Designing a minibinder for a BsuBI/PstI family restriction endonuclease

Target sequence: DGLFRPSLGVTVDSHGKMPDVVLYDRKRDWLLLCEAVTSHGPVDGKRHQELEKLFRDSKAGLVYVSAFPDRATMRKYLADIAWETEAWAADAPTHLMHFNGERFLGPYG

Starting binder: GDDDDDADDLEVIKLSPKALALSTVVKADNPDEKAVLALPLPDDDSDNPNRRVYKLVVQSKKGPSARKIGSFTLPQ

Structure prediction before any mutation:
């Protein structure tokens, strides 16, 4: 609980539930807040808001990731995944699914 | 010159033991490591918007860490 790096300007309320994995991307100044969907659900709308509140003092930008063991598991939770988050599946580890799409990206290169 | 600085760009702040269940699908190169999460992050050193660096988050006896294990261009 409060074991976050002081240099990131983040303190953690002891009542807030930490994500399963927290990564810091130094070059981009991002905190990646990742839920491992093995025993509880993905970053849904409620969880997204909880994490936003828990990390509201962060100077780093926040990136939210729901990490699944496989895409079959992801399918079960597809409707629960919050907009403005990422989904990652271990059976397709080199790709992300971006839940932000209000527009087409265009042809893939 | 030590170019392992790319491995230091993604720091593991926390890795819950519950996340280790993911390691049964993702294999690390080192048999003493359990790979938990892999992220294809944009490559700062490339002009190509589809270029990625692949960062592997692993758990070992020394604790959790992350490292670059390659770079690639997304297929189109």
């Amino acid at each position: 609980d409060g074991l976050f790096r002081p240099s990131l300007g983040v303190t953690v309320d002891s009542h807030g539930k930490m994500p399963d994995v927290v990564l810091y991307d130094r070059k981009r100044d991002w905190l990646l807040l990742c839920e491992a969907v093995t025993s509880h659900g993905p970053v849904d709308g409620k969880r997204h808001q909880e994490l936003e509140k828990l990390f509201r003092d962060s100077k780093a930008g926040l990136v939210y990731v729901s990490a699944f063991p496989d895409r079959a598991t992801m399918r079960k939770y597809l409707a629960d995944i919050a907009w403005e988050t990422e989904a990652w599946a271990a059976d397709a580890p080199t790709h992300l699914m971006h839940f932000n799409g209000e527009r087409f990206l265009g042809p893939y290169g | 010159g030590d170019d392992d600085d790319d491995a230091d760009d993604l720091e593991v702040i926390k890795l819950s033991p519950k996340a280790l269940a993911l390691s049964t699908v993702v294999k690390a190169d080192n048999p003493d490591e359990k790979a938990v999460l892999a992220l294809p992050l944009p490559d700062d050193d490339s002009d190509n918007p589809n270029r990625r660096v692949y960062k592997l988050v692993v758990q070992s006896k020394k604790g959790p860490s992350a490292r670059k294990i390659g770079s690639f261009t997304l297929p189109q």

The target is a bacterial BsuBI/PstI family type II restriction endonuclease, or possibly one domain of it. The 76-residue binder pairs its first strand with target residues Asp20 to Arg26, beside the basic Arg5, Lys27 and Arg28. Its helix lies against the target's Thr38 and Pro69, and its other strands cover Trp88 and Pro93 to Leu96 of the target.

All structures and effects on binding are computed by a model, not measured. Each trial modifies the best design so far, called the reference. Substitutions and numbered positions refer to the binder, while three-letter residue names refer to the target unless marked otherwise.

Trial 1. D9N changes a loop aspartate salt-bridged to Lys27, L41F a leucine grazing Leu32, and F72Y a ring resting on Thr94. Predicted affinity increases, and all three are carried forward. The salt bridge goes, but the new phenylalanine packs against Leu32 and the tyrosine hydrogen-bonds to the Thr94 backbone. Either gain could explain the result.

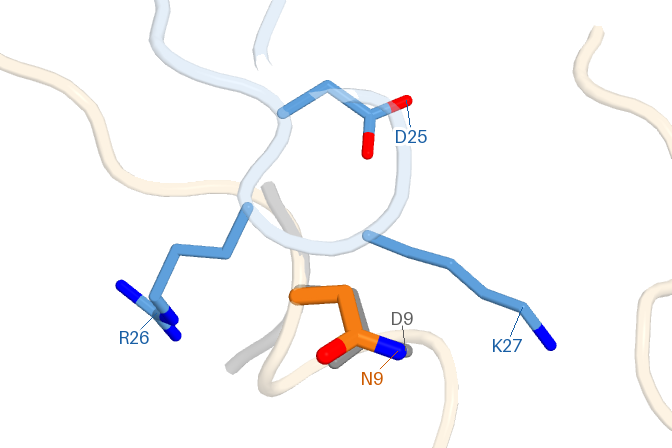
D9N beside Asp25, Arg26 and Lys27, with the old side chain gray, the new one orange and target residues blue. Dashes in these pictures mark polar contacts in a single prediction; only those that persist from model to model count as bonds in the text.

Trial 2. L15D replaces a first-strand leucine touching Val21, F41L the ring on Leu32, and Y72Q the tyrosine bonded to Thr94. By the model, this design is far less likely to bind. No reliable pose emerges, though charge beside a valine and the loss of two rings are plausible costs.

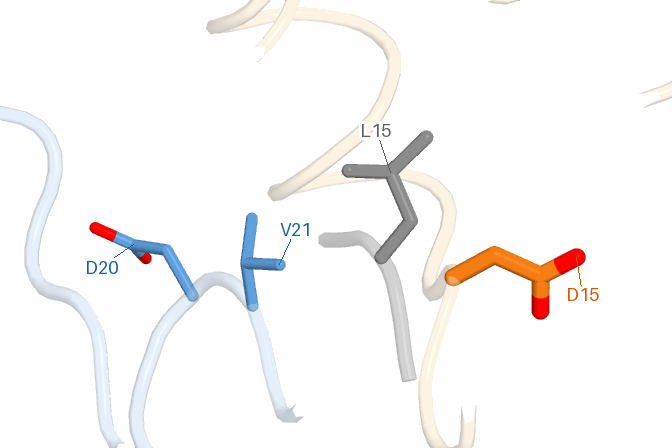
L15D with the target's Asp20 and Val21.

Trial 3. N9L alters the contact with Lys27, K14W a lysine lying on Met18 and Val22 and bonded to the Pro19 backbone, and P40I a proline against Thr94, His95 and Leu96. The modelled interaction gets much weaker. The binder cannot be placed with confidence, so crowding by larger side chains is only a guess.

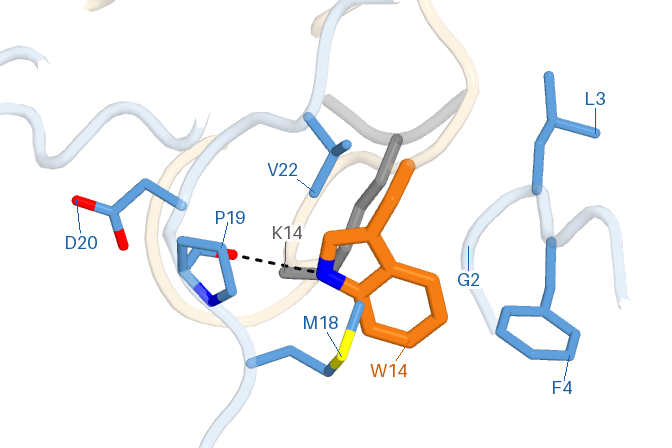
K14W among target residues including Phe4, Met18 and Val22.

Trial 4. N9R, beside Lys27, joins K14T, on Met18 and Val22, and Y54M, which replaces a third-strand tyrosine covering Pro93 and Thr94. Predicted affinity decreases sharply. There is no dependable structure to inspect, but methionine may replace the tyrosine poorly, or threonine may lack the lysine's reach.

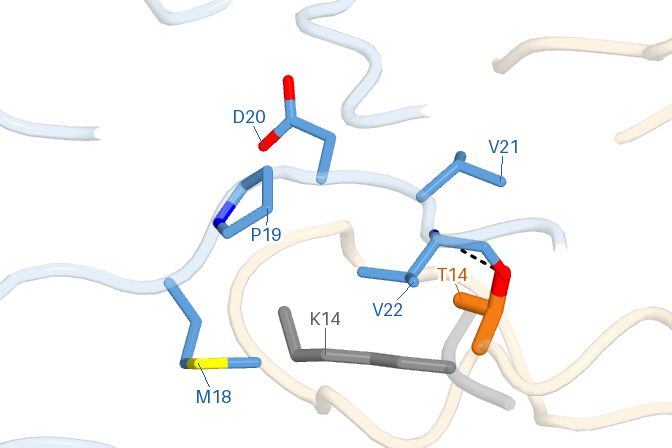
K14T with target residues Met18 to Val22.

Trial 5. N9D, K14Y and Y54L change the same contacts with Lys27, Met18, Val22, Pro93 and Thr94. The model finds binding far less likely and settles on no pose. Since the starting design accommodates aspartate at position 9, suspicion falls on the other two substitutions.

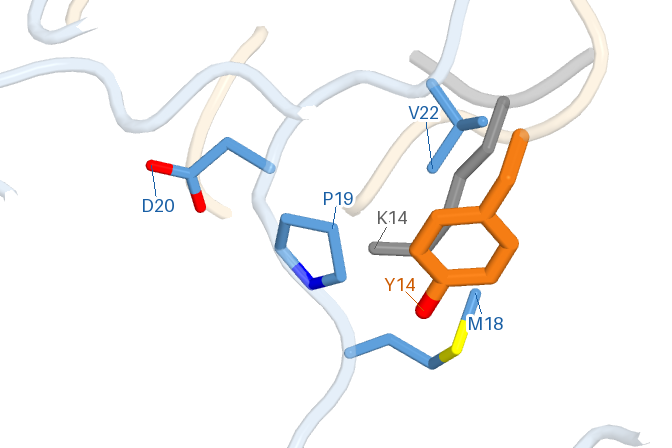
K14Y near Met18, Pro19, Asp20 and Val22.

Trial 6. N9Y and K14V revisit the Lys27 and Met18 contacts, while I13D replaces an isoleucine packed against Arg5, Val22 and Tyr24. The modelled interaction becomes far weaker, leaving the pose uncertain. Aspartate probably suits the nonpolar surface of Val22 and Tyr24 badly, although its effect is not isolated.

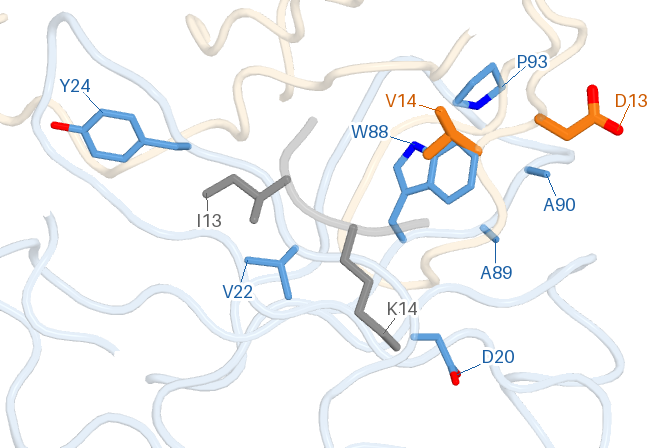
I13D and K14V laid onto the reference pose, with target residues including Asp20, Val22 and Tyr24.

Trial 7. D44P replaces a loop aspartate salt-bridged to Lys27 and Arg28, Y54Q the tyrosine on Pro93 and Thr94, and K55Y a lysine without a lasting target contact. The design is more likely to bind, by the model, and becomes the reference. Proline packs against Lys27 and Arg28, glutamine hydrogen-bonds to the Pro93 backbone, and position 55 stays unengaged. The binder's Asn9 also gains hydrogen bonds to Asp25 and the backbones of Arg26 and Lys27. These bonds, perhaps with a stiffer loop, may outweigh the lost salt bridges.

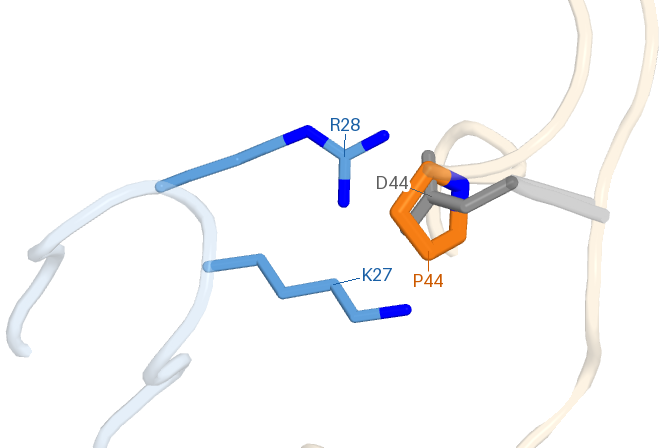
D44P with the target's Lys27 and Arg28.

Trial 8. N9Q lengthens that hydrogen-bonding asparagine, I13L reshapes the side chain on Phe4, Arg5, Val22 and Tyr24, and L74P alters a contact with His95. Predicted affinity is essentially unchanged, so the reference stays. Position 9 loses its side-chain bonds, position 13 keeps most of its packing, and the binder's Pro75 gains contacts with His95. Gains and losses may cancel.

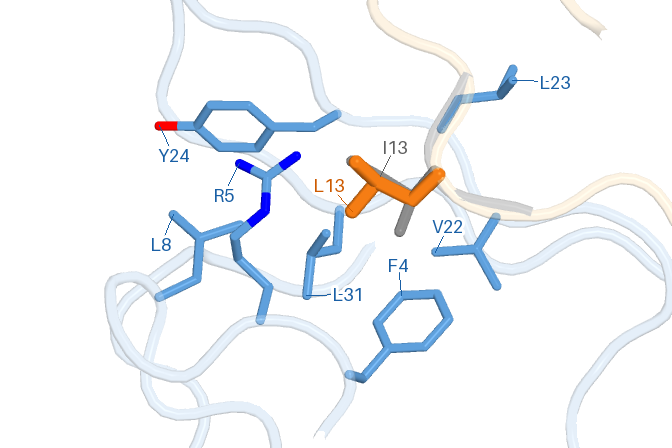
I13L among target residues including Phe4, Val22 and Tyr24.

Trial 9. N9Q returns with S16Y, at a serine paired with Asp20, and P44Q, at the proline on Lys27 and Arg28. The modelled interaction holds steady, and none is kept. Position 9 again loses its side-chain bonds, the tyrosine takes over Met18 from the binder's Lys14, and position 44 keeps both partners. Packing seems mostly redistributed.

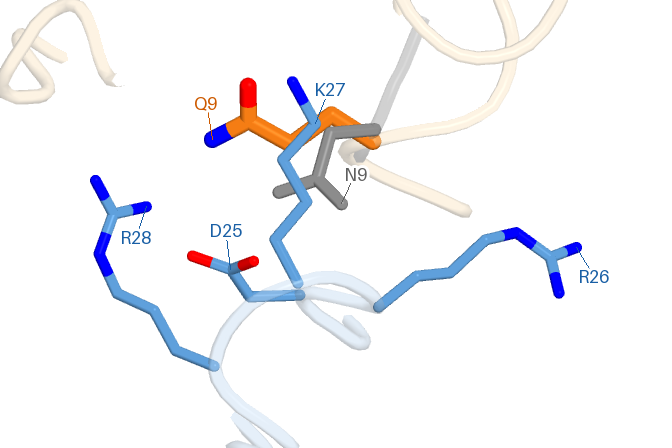
N9Q beside target residues Asp25 to Arg28.

Trial 10. E11Y replaces a glutamate bridging Arg5 and Arg26, A19G a helix alanine at the edge of the interface, and A38L an alanine whose backbone bonds to Trp88. Predicted affinity decreases. The binder adopts a different pose, with tyrosine on Tyr24 and Arg26 and leucine on Leu23. Lost salt bridges or a helix loosened by glycine could be responsible.

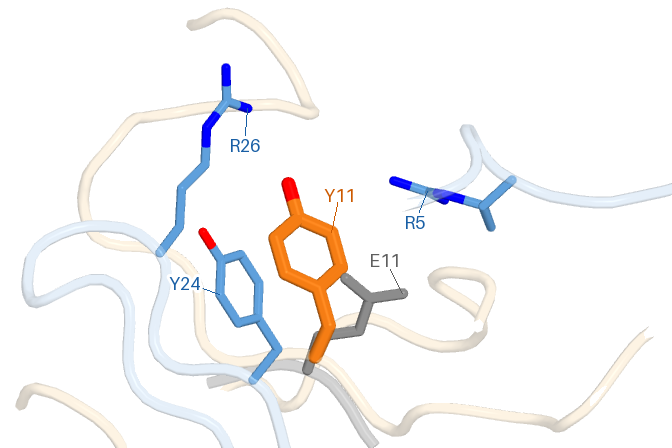
E11Y with Arg5, Tyr24 and Arg26.

Trial 11. L10N changes a leucine lying on Leu23 and Asp25, while A19D and D43N change residues that only brush Asp20 and Arg28, respectively. Binding becomes far less likely, by the model, and no trustworthy pose remains. Asparagine may cover Leu23 poorly, and Asp20 may repel the new aspartate.

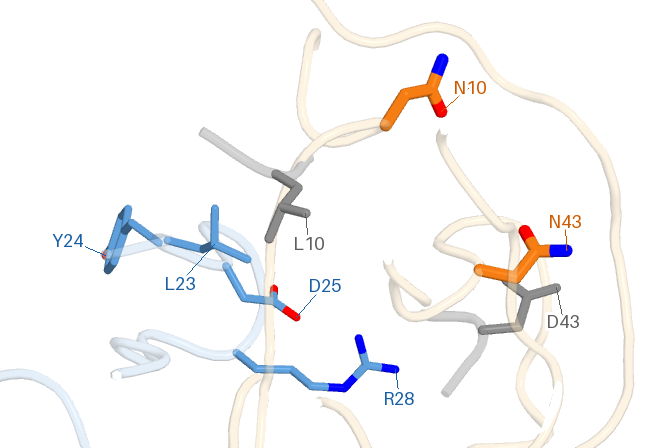
L10N and D43N laid onto the reference pose, with Leu23, Tyr24, Asp25 and Arg28.

Trial 12. N9R replaces the asparagine bonded to Asp25, E11Q the glutamate between Arg5 and Arg26, and Q54R the glutamine bonded to Pro93. Predicted affinity hardly moves, and the reference stands. Position 11 trades its salt bridges for a hydrogen bond to Arg26, and position 54 nearly leaves Pro93. A new salt bridge from position 9 to Asp25 may compensate, despite the nearby positive charges of Lys27 and Arg28.

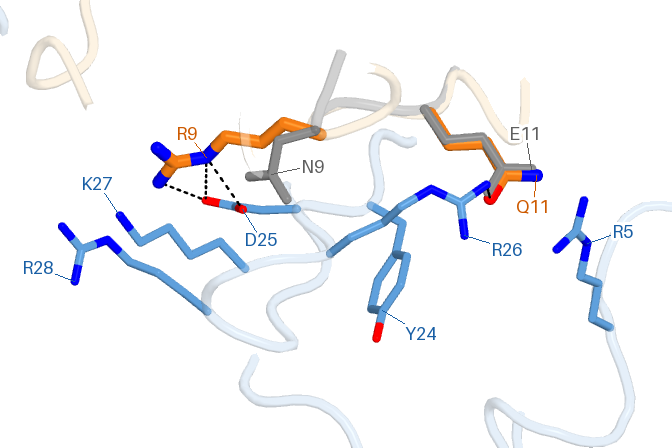
N9R and E11Q with Arg5 and Tyr24 to Arg28.

Trial 13. N9R now accompanies F41L, at the ring on Leu32, and Q54L, at the bond to Pro93. The modelled interaction gets much weaker. The binder shifts, carrying position 41 over to Ala67, Phe68 and Pro69. As trial 12 tolerates N9R, the leucines are the likelier causes: one offers less surface to Leu32, and the other's side chain cannot hydrogen-bond.

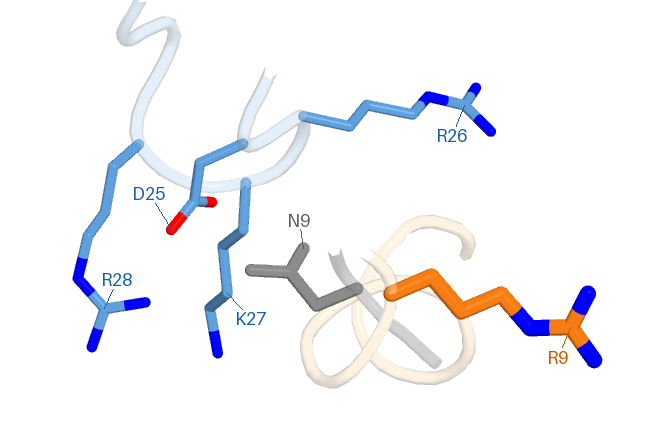
N9R with target residues Asp25 to Arg28.

Trial 14. N9R is combined with K14Y, at the lysine on Met18 and Val22, and V25A, at a helix valine touching Pro69. By the model, binding is about as likely as before, and the reference is retained. Tyrosine loses the Pro19 bond but preserves the packing and strand pairing, and alanine still reaches Pro69. This tolerance of K14Y points toward Y54L as the trouble in trial 5.

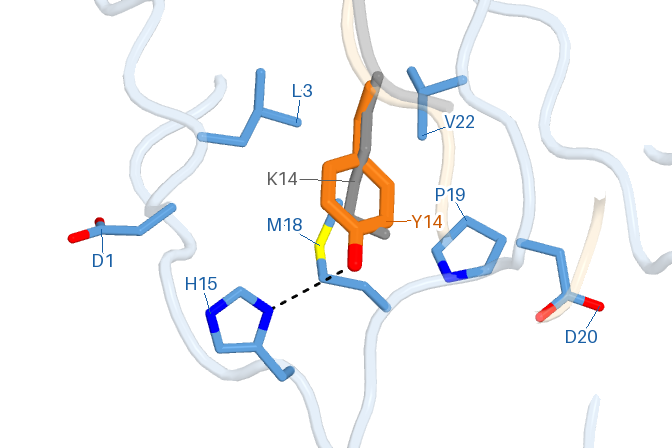
K14Y among target residues including Met18, Pro19 and Val22.

Trial 15. K14F changes the same lysine, P40T the proline on Thr94, His95 and Leu96, and Q76M a terminal residue skimming Tyr108 and Gly109. There is a decrease in predicted affinity. Phenylalanine adds packing against Phe4 and Asp20, but threonine scarcely reaches Thr94, methionine finds no stable partner, and the binder's Tyr72 loses its packing on Thr94. Losing the proline seems the likeliest cause.

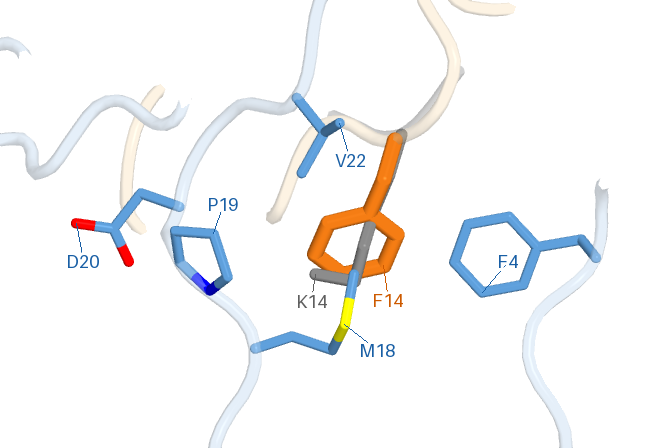
K14F with Phe4, Met18, Pro19, Asp20 and Val22.

Trial 16. N9D alters the asparagine bonded to Asp25, L10I the leucine on Leu23 and Asp25, and V36T a valine at the fringe of Trp88. The modelled interaction is about equally strong, and nothing is carried forward. Aspartate exchanges the side-chain hydrogen bonds for a salt bridge to Lys27, and isoleucine keeps both partners, apparently an even trade.

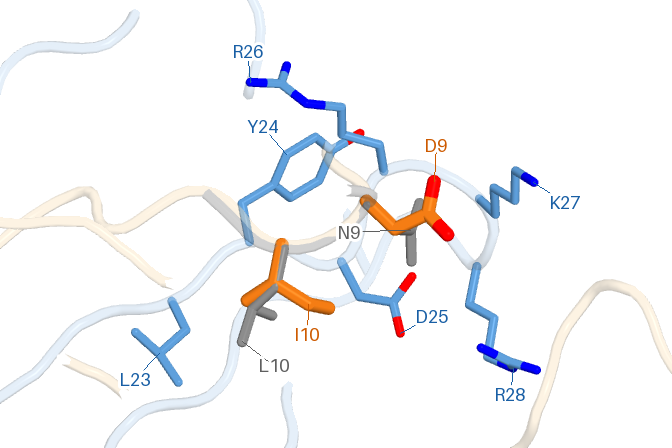
N9D and L10I beside Leu23 to Arg28.

Trial 17. I13M replaces the isoleucine on Phe4, Arg5, Val22 and Tyr24, L22K a helix leucine against Ala36, Thr38 and Pro69, and P75I a proline just reaching Gly109. Predicted affinity falls steeply. Methionine still packs widely and position 75 makes no steady contact. Lysine retains only Thr38, and neighbouring helix residues lose their contacts, suggesting that charge on this largely nonpolar patch unseats the helix.

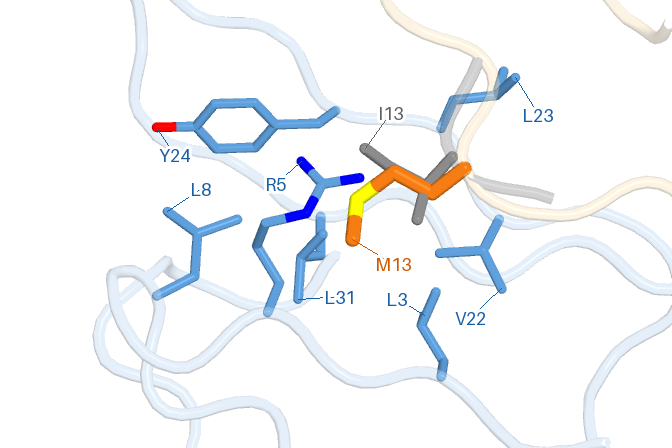
I13M among target residues including Arg5, Val22 and Tyr24.

Trial 18. L10A trims the leucine on Leu23 and Asp25, E11D shortens the glutamate bridging Arg5 and Arg26, and Y72F removes the hydroxyl bonded to Thr94. The model rates this design much less likely to bind. Both salt bridges survive, but position 10 leaves Leu23, the Thr94 hydrogen bond disappears, and the binder's Asn9 loses its side-chain bonds. These losses probably add up.

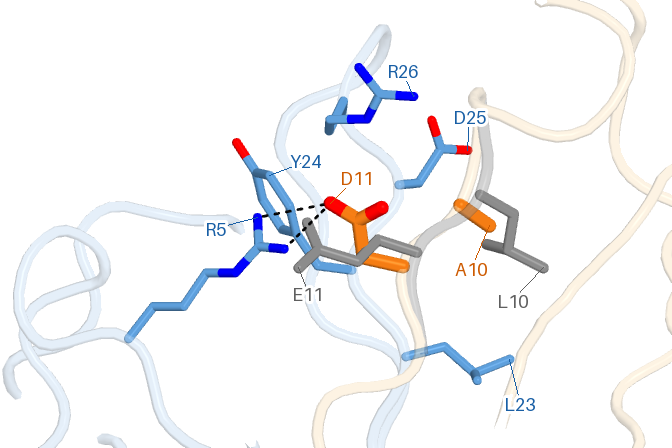
E11D and L10A with Arg5 and Leu23 to Arg26.

The best design is that of trial 7, carrying D9N, L41F, D44P, Y54Q, K55Y and F72Y. Its predicted affinity is far above that of the start, and its interface is modelled with confidence.

Final binder: GDDDDDADNLEVIKLSPKALALSTVVKADNPDEKAVLALPFPDPDSDNPNRRVQYLVVQSKKGPSARKIGSYTLPQ

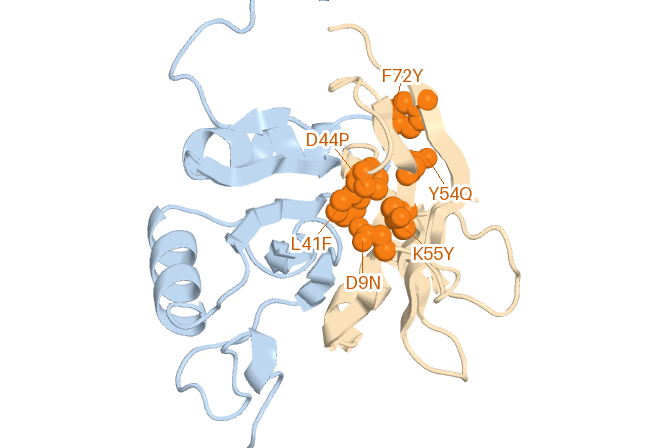
The final complex, with the target pale blue, the binder pale orange and side chains that differ from the start as orange spheres.

The predictions favor a binder whose first strand pairs with the target's Asp20 to Arg26. Because substitutions come in groups, the preferences at each position are inferences. Position 10 suits leucine or isoleucine over Leu23, as does position 13 over Val22 and Tyr24. Position 11 suits glutamate between Arg5 and Arg26, with glutamine tolerated. Position 9 accepts several polar or charged side chains, and position 14 accepts lysine or tyrosine.

Around that strand, the model favors leucine at position 22 to seat the helix, proline at 40 against Thr94 to Leu96, and phenylalanine at 41 on Leu32. Glutamine at 54 and tyrosine at 72 supply hydrogen bonds to the target backbone, while proline or glutamine at 44 covers Lys27 and Arg28. The predictions argue against charge at positions 13, 15 and 22, small or polar residues at 10, leucine or methionine at 54, and replacing the binder's Ala19 or Pro40.